Designing a minibinder against a minor tail protein

Target, a minor tail protein: MTTVKQHKRSYANYLGSLGGTPEEPKNTVAPSITGTAQVGGTLTSNGGTWTGRPTPNLSRVWSAGGVVIVGATGLTYDPIVGDIGKTITVSVTGYSHEGRVTVTSIATTAVIGAE

Starting binder, 67 residues: FSFNFNSDMPDLLKTEMPELYKKIIKIFEENEDPVEARKKLEKLLKEYGLYDKIDVRDVMEWYAYHQ

The site includes a helical stretch of the target carrying H7, K8, Y11, Y14, L15 and L18. Nearby, target loops and strands present R53 through L58, R60 and Y95 through H97. Every structure and every effect on binding described here comes from computation rather than experiment. Each variant is compared with the parent sequence, the best design so far, and edits always refer to the binder.

Is E32T/Q67N predicted to bind more strongly than the parent sequence? Binder E32 touches and hydrogen-bonds to target T2, while the backbone of binder Q67 bonds to target K8.

Prediction: No, weaker. The variant cannot be placed reliably on the target. Threonine may be too short to reach T2, but the effects of the two edits cannot be separated.

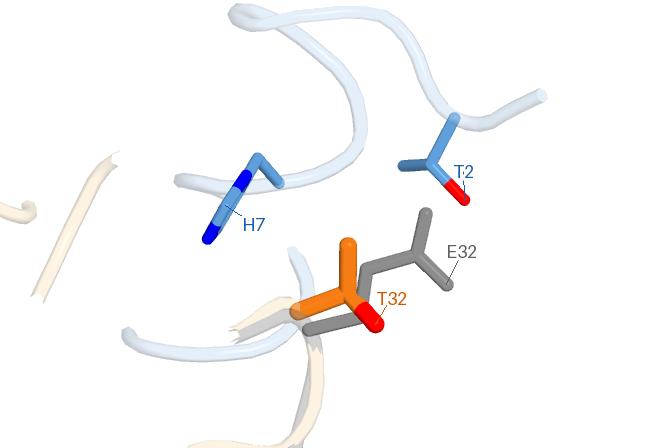
E32T beside target T2 and H7, with the old side chain gray, the new one orange and target residues blue. The close-ups each come from a single predicted structure, whose polar contacts are dashed; the text counts only contacts that most of the models share.

What does V35I/R38E/Y63F do to predicted affinity? Binder V35 and R38 rest against target Y14, with R38 also hydrogen-bonding to it. Binder Y63 lies against target K8 and Y11.

Prediction: Lowers it sharply. No dependable bound structure emerges. Reversing the charge beside Y14 is a plausible cause, though the bulkier isoleucine or the lost tyrosine hydroxyl could contribute.

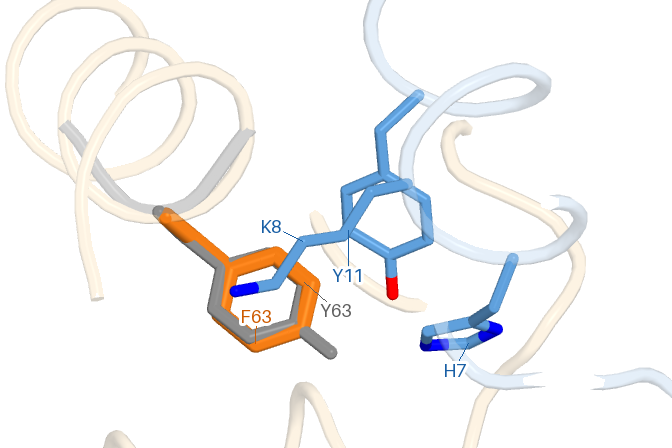
Y63F laid onto the parent's pose, near target H7, K8 and Y11.

Does P34A/R38N retain, exceed or fall short of the parent's modelled binding? Binder P34, in the third helix, sits against target Y11 and Y14, and binder R38 bonds to the latter.

Prediction: Falls far short. The new contacts are uncertain. Both replacements are smaller and may leave the target tyrosines poorly covered.

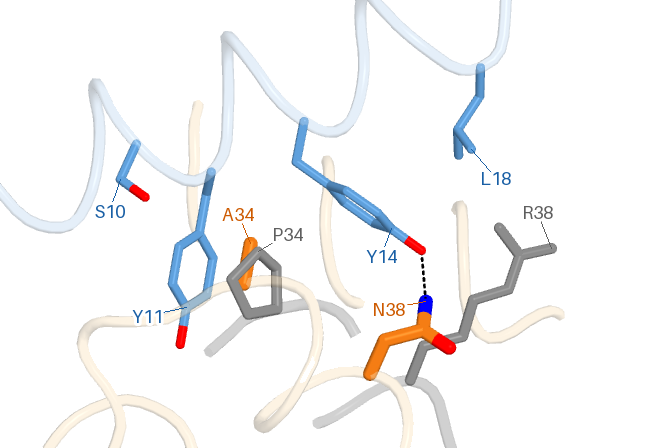
P34A/R38N with target S10, Y11, Y14 and L18.

Is V35L/H66Y expected to be a stronger binder than the parent? Binder V35 touches target Y14. Binder H66, in the fourth helix, bonds to the backbone of target T55 and N57 and contacts P56, N57 and S96.

Prediction: Yes, stronger. L35 still touches Y14. Y66 keeps the histidine's packing and its T55 bond, trades the N57 bond for one to the backbone of target Y95, and also leans on Y95. The longer aromatic side chain probably spans this patch better, although L35 may share the credit. Both edits are carried forward.

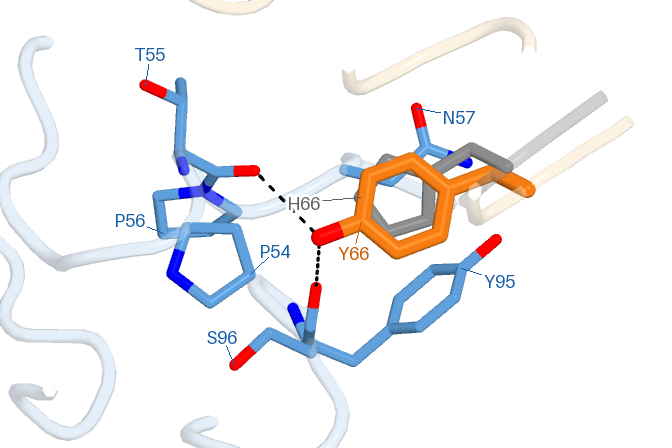
H66Y among target T55, P56, N57, Y95 and S96.

How does R57L/E61D change computed affinity? Binder R57 contacts target L18 and the like-charged R53, and bonds to the G19 backbone. Binder E61 forms a salt bridge with target R53, hydrogen-bonds to T55 and touches L15 and P54.

Prediction: Lowers it greatly. The binder's position is unresolved. Leucine removes a possible repulsion but cannot form the G19 bond, and aspartate may be too short to serve both R53 and T55.

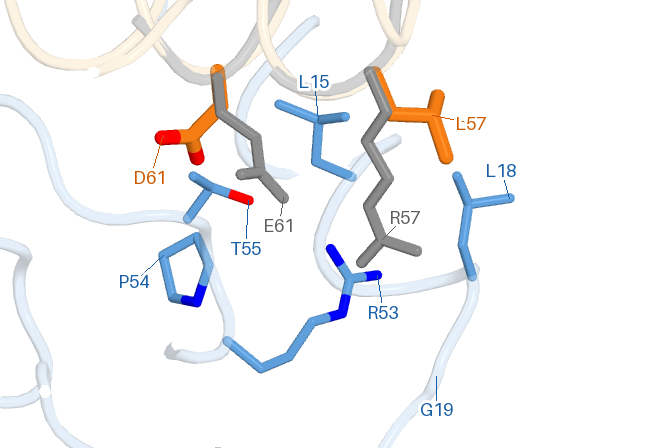
R57L/E61D near target L18, G19, R53 and T55.

Does S7F/D33I match, exceed or fall below the parent's predicted binding? Both are binder loop positions: S7 touches target L58, and D33 only grazes target Y11.

Prediction: Roughly matches it. F7 spreads across target T49, W50, T55 and L58, while I33 makes no lasting contact. The added packing brings no net gain, and the contacts do not explain why. Neither edit is kept.

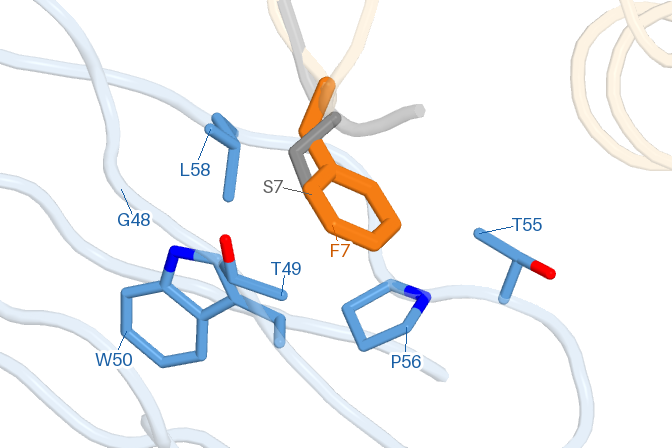
S7F with target T49, W50, T55 and L58.

Is F28H/L35F modelled as a stronger binder than the parent? Binder F28 packs against target Y11, and its backbone bonds to target H7 and Y11. Binder L35 touches target Y14.

Prediction: No, much weaker. H28 still meets H7 and Y11, now bonding to Y11 through its side chain, and F35 still touches Y14. A smaller, polar ring may suit Y11 less well, but these modest changes hardly explain so large a drop.

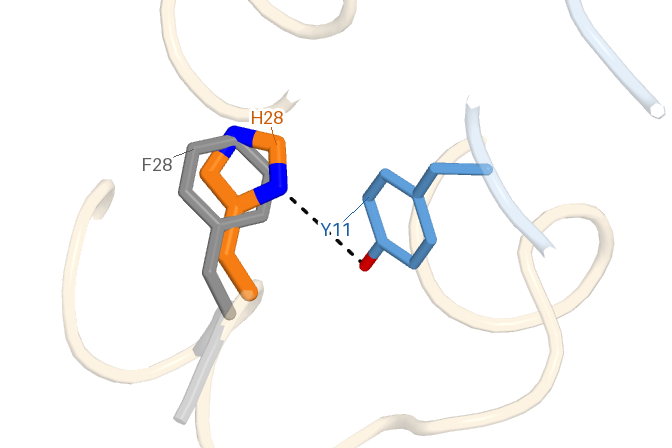
F28H beside target Y11.

What happens to predicted affinity with F1Q/E32N? Binder F1 has no stable contact with the target, and binder E32 touches and bonds to target T2.

Prediction: It rises. Q1 also stays out of contact. N32 keeps T2, adds a hydrogen bond to target H7 and bonds through its backbone to target S10, which binder P34 now touches too. The short, neutral amide seems to fit this polar corner, though an indirect effect of Q1 is possible. Both edits join the parent sequence.

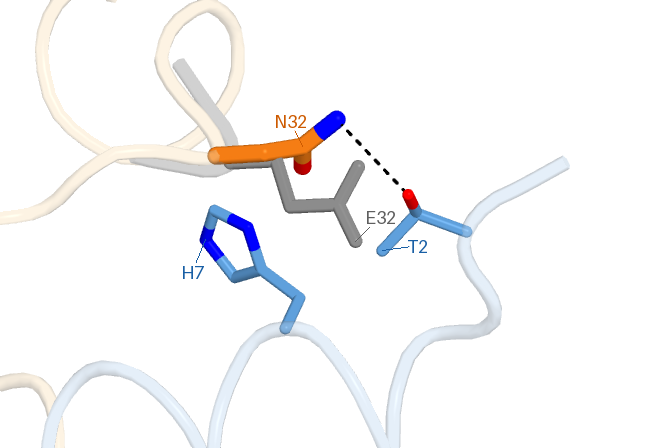
E32N beside target T2 and H7.

Does N31T/R38M retain, exceed or fall short of the parent's computed binding? The backbone of binder N31 bonds to target Y11, and binder R38 both packs against and bonds to target Y14.

Prediction: Falls far short. T31 preserves the backbone bond, but M38 only brushes Y14, and binder N32 and P34 lose target S10. Methionine cannot donate arginine's hydrogen bond, which likely matters, and threonine may also disturb the loop.

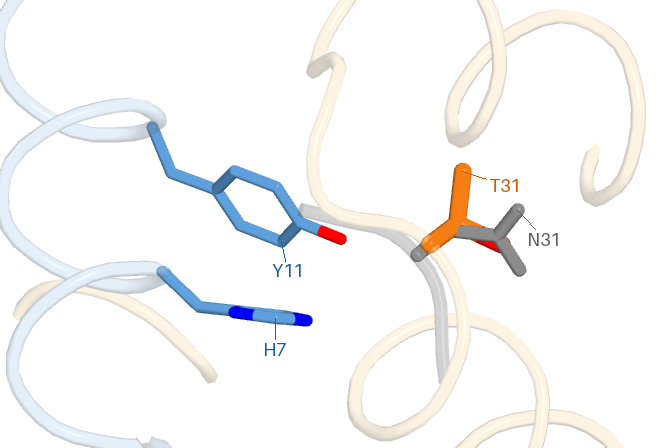
N31T near target H7 and Y11.

Is D11E/N32E/Y63F predicted to bind more tightly than the parent? Binder D11 forms a salt bridge with target R60 and touches L75. Binder N32 bonds to target T2, H7 and S10. Binder Y63 lies against target H7, K8 and Y11, with hydrogen bonds to H7 and, through its backbone, K8.

Prediction: No, far weaker. There is no trustworthy pose to inspect. The edits at 32 and 63 could each remove a bond to H7.

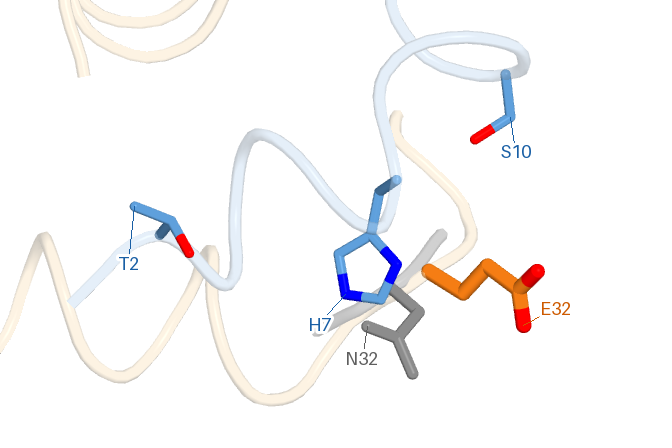
N32E with target T2, H7 and S10.

What does N6G/D11E/Y65F do to modelled affinity? Binder N6 makes no steady contact, binder D11 meets target R60 and L75, and binder Y65 rests on target A12, L15 and P54.

Prediction: Raises it. G6 remains free of the target, E11 keeps the salt bridge and L75 contact, and F65 touches target A12, P54 and H97. This largely nonpolar patch may prefer a ring without a hydroxyl, or glycine may relax the binder's loop, but no edit is tested alone. All three are carried forward.

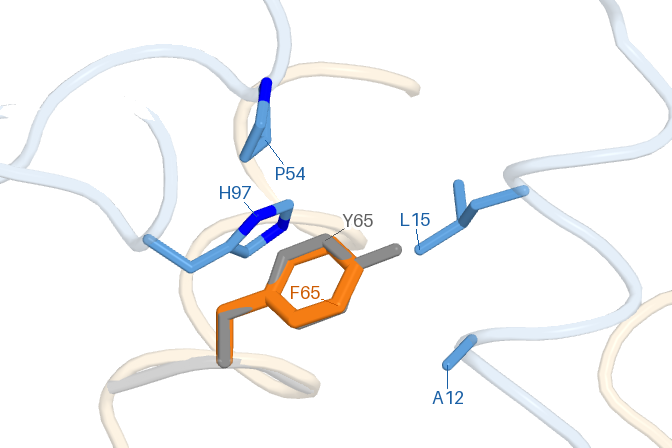
Y65F among target A12, L15, P54 and H97.

Does E29H/N32E keep, surpass or fall below the parent's expected binding? Binder E29 skims target H7, while binder N32 touches target T2 and bonds to H7 and S10.

Prediction: Falls far below it. H29 also just skims H7. E32 bonds to T2 but lacks the H7 and S10 bonds, binder Y63 loses its H7 bond, and binder S7 loses target W50. This supports the idea that asparagine organizes the contacts around H7.

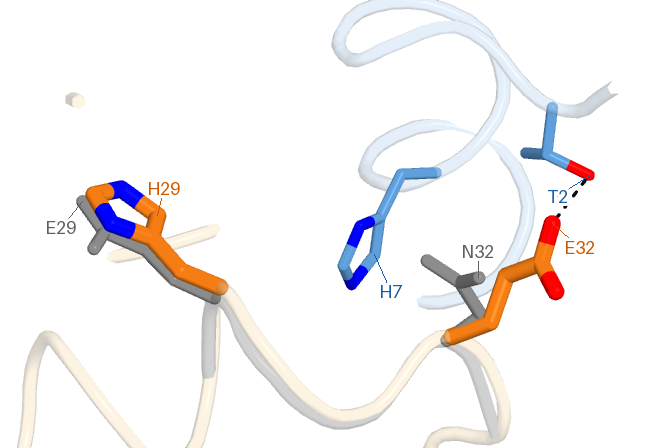
E29H/N32E beside target T2 and H7.

Is P34L/Y63D computed to bind more strongly than the parent? Binder P34 nestles against target S10, Y11 and Y14, and binder Y63 covers target H7, K8 and Y11.

Prediction: No, much weaker. No clear binding arrangement is found. Leucine may crowd the space proline fills, and aspartate gives up a broad aromatic surface.

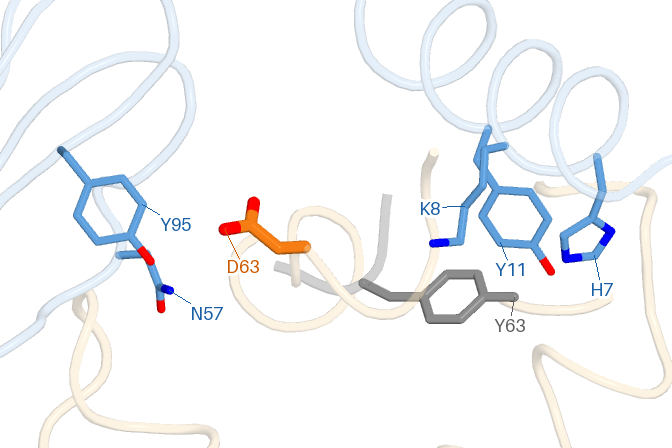
Y63D laid onto the parent's pose, with target H7, K8 and Y11.

How does N32E/R38M/D52E affect predicted affinity? Binder N32 meets target T2, H7 and S10, binder R38 bonds to target Y14, and binder D52 has no regular target partner.

Prediction: Lowers it steeply. The complex is too uncertain to read. N32E and R38M each accompanied lost hydrogen bonds earlier, and those losses may recur here.

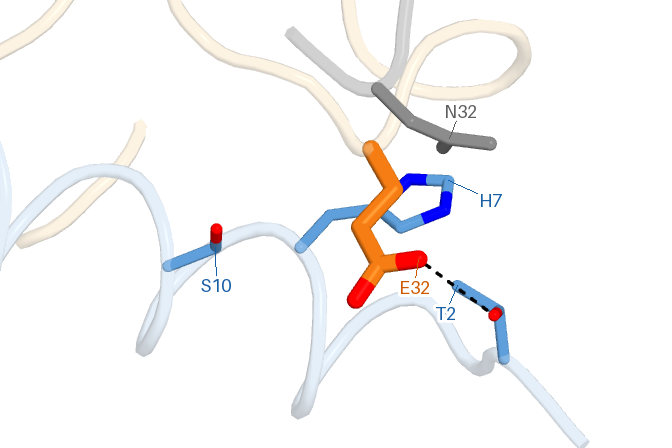
N32E near target T2, H7 and S10.

Does L12F/R38W retain, exceed or fall short of the parent's modelled binding? Binder L12 lightly touches target L75, and binder R38 lies along target Y14 and bonds to it.

Prediction: Falls far short. The variant has no reliable placement. Bulk alone may be no substitute for arginine's flexible reach and charged tip, although F12 could also be responsible.

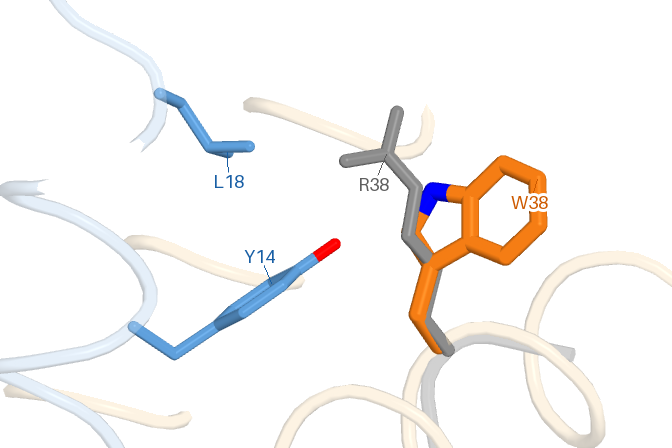
R38W laid onto the parent's pose, beside target Y14 and L18.

Is D8E/P34G a stronger predicted binder than the parent? Binder D8 forms a salt bridge with target R60 and bonds to the G47 backbone. Binder P34 contacts target S10, Y11 and Y14.

Prediction: No, far weaker. The bound geometry is unsettled. Glycine removes proline's packing surface and may loosen the helix, while glutamate keeps aspartate's charge but may overreach its partners.

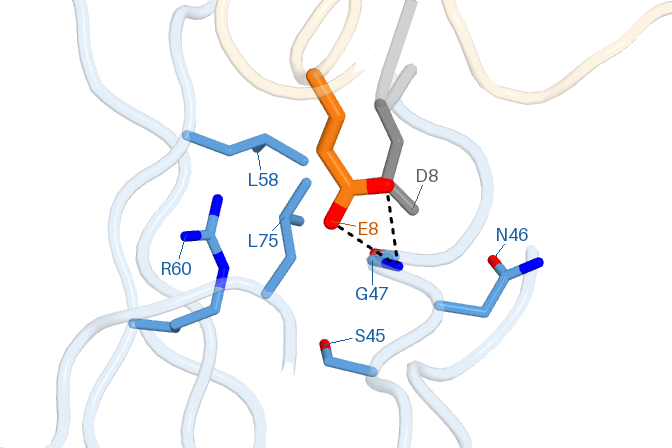
D8E with target G47, L58, R60 and L75.

What does N32T/E61Y/Y66H do to expected affinity? Binder N32 bonds to target H7 and S10, binder E61 links target R53 and T55, and binder Y66 bonds to the backbone of target T55 and Y95.

Prediction: Lowers it greatly. New contacts cannot be assigned with confidence. Tyrosine at 61 cannot form the salt bridge, and the other edits may give up bonds gained earlier.

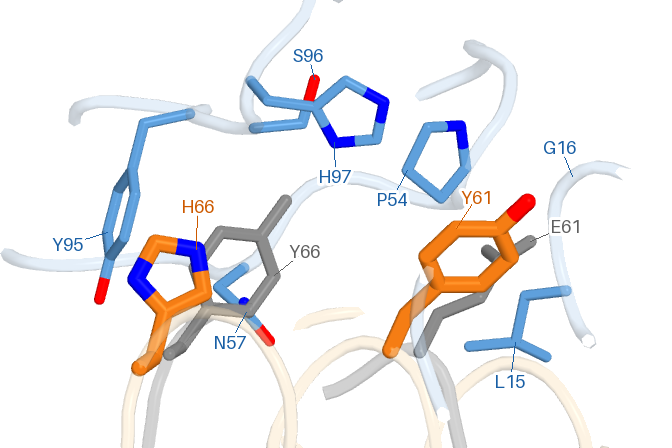
E61Y/Y66H near target L15, P54, N57, Y95 and S96.

Does E11M/M60Y match, exceed or fall short of the parent's computed binding? Binder E11 pairs with target R60 and touches L75. Binder M60 sits among target Y11, Y14 and L15.

Prediction: Falls far short. No convincing pose results. Methionine at 11 removes the charge facing R60, and a rigid ring at 60 may not fit where a flexible chain did.

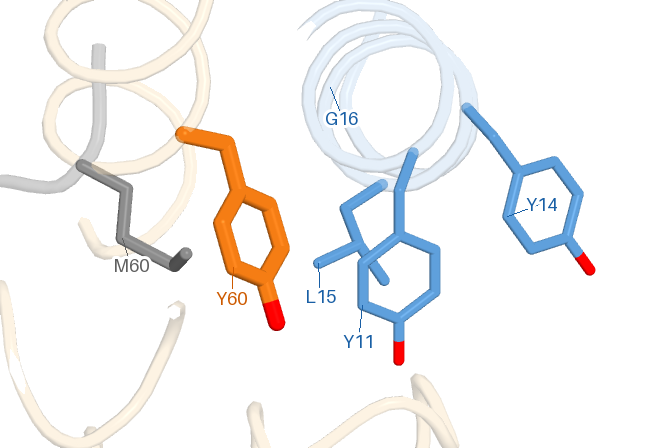
M60Y among target Y11, Y14 and L15.

The best design overall carries F1Q/N6G/D11E/E32N/V35L/Y65F/H66Y and is predicted to bind far better than the starting binder.

Final sequence: QSFNFGSDMPELLKTEMPELYKKIIKIFEENNDPLEARKKLEKLLKEYGLYDKIDVRDVMEWYAFYQ

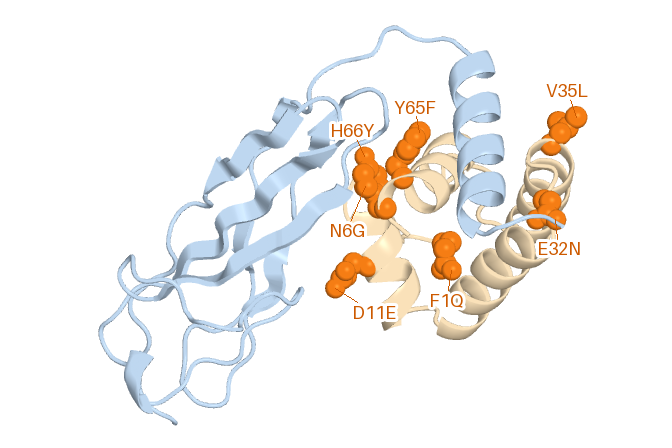
The whole final complex, with the target pale blue, the binder pale orange and side chains that differ from the start as orange spheres.

The predictions favor a binder that closely covers target Y11 and Y14, using phenylalanine at 28, compact proline at 34, arginine at 38 and flexible methionine at 60. Around target H7, they favor a short neutral amide at binder position 32 and a tyrosine at 63 that can both pack and hydrogen-bond. Because every variant combines edits, these preferences for single positions are inferences.

Along the target's loops and strands, the predictions favor binder R57 reaching target G19, binder E61 spanning target R53 and T55, a nonpolar ring at 65 over target A12 and P54, and tyrosine at 66 reaching the backbone of target Y95. Acidic side chains at binder positions 8 and 11 complement target R60. The changes to avoid are those that repeatedly accompany large predicted losses: replacing binder P34, R38, E61 or Y63, or returning N32 to glutamate.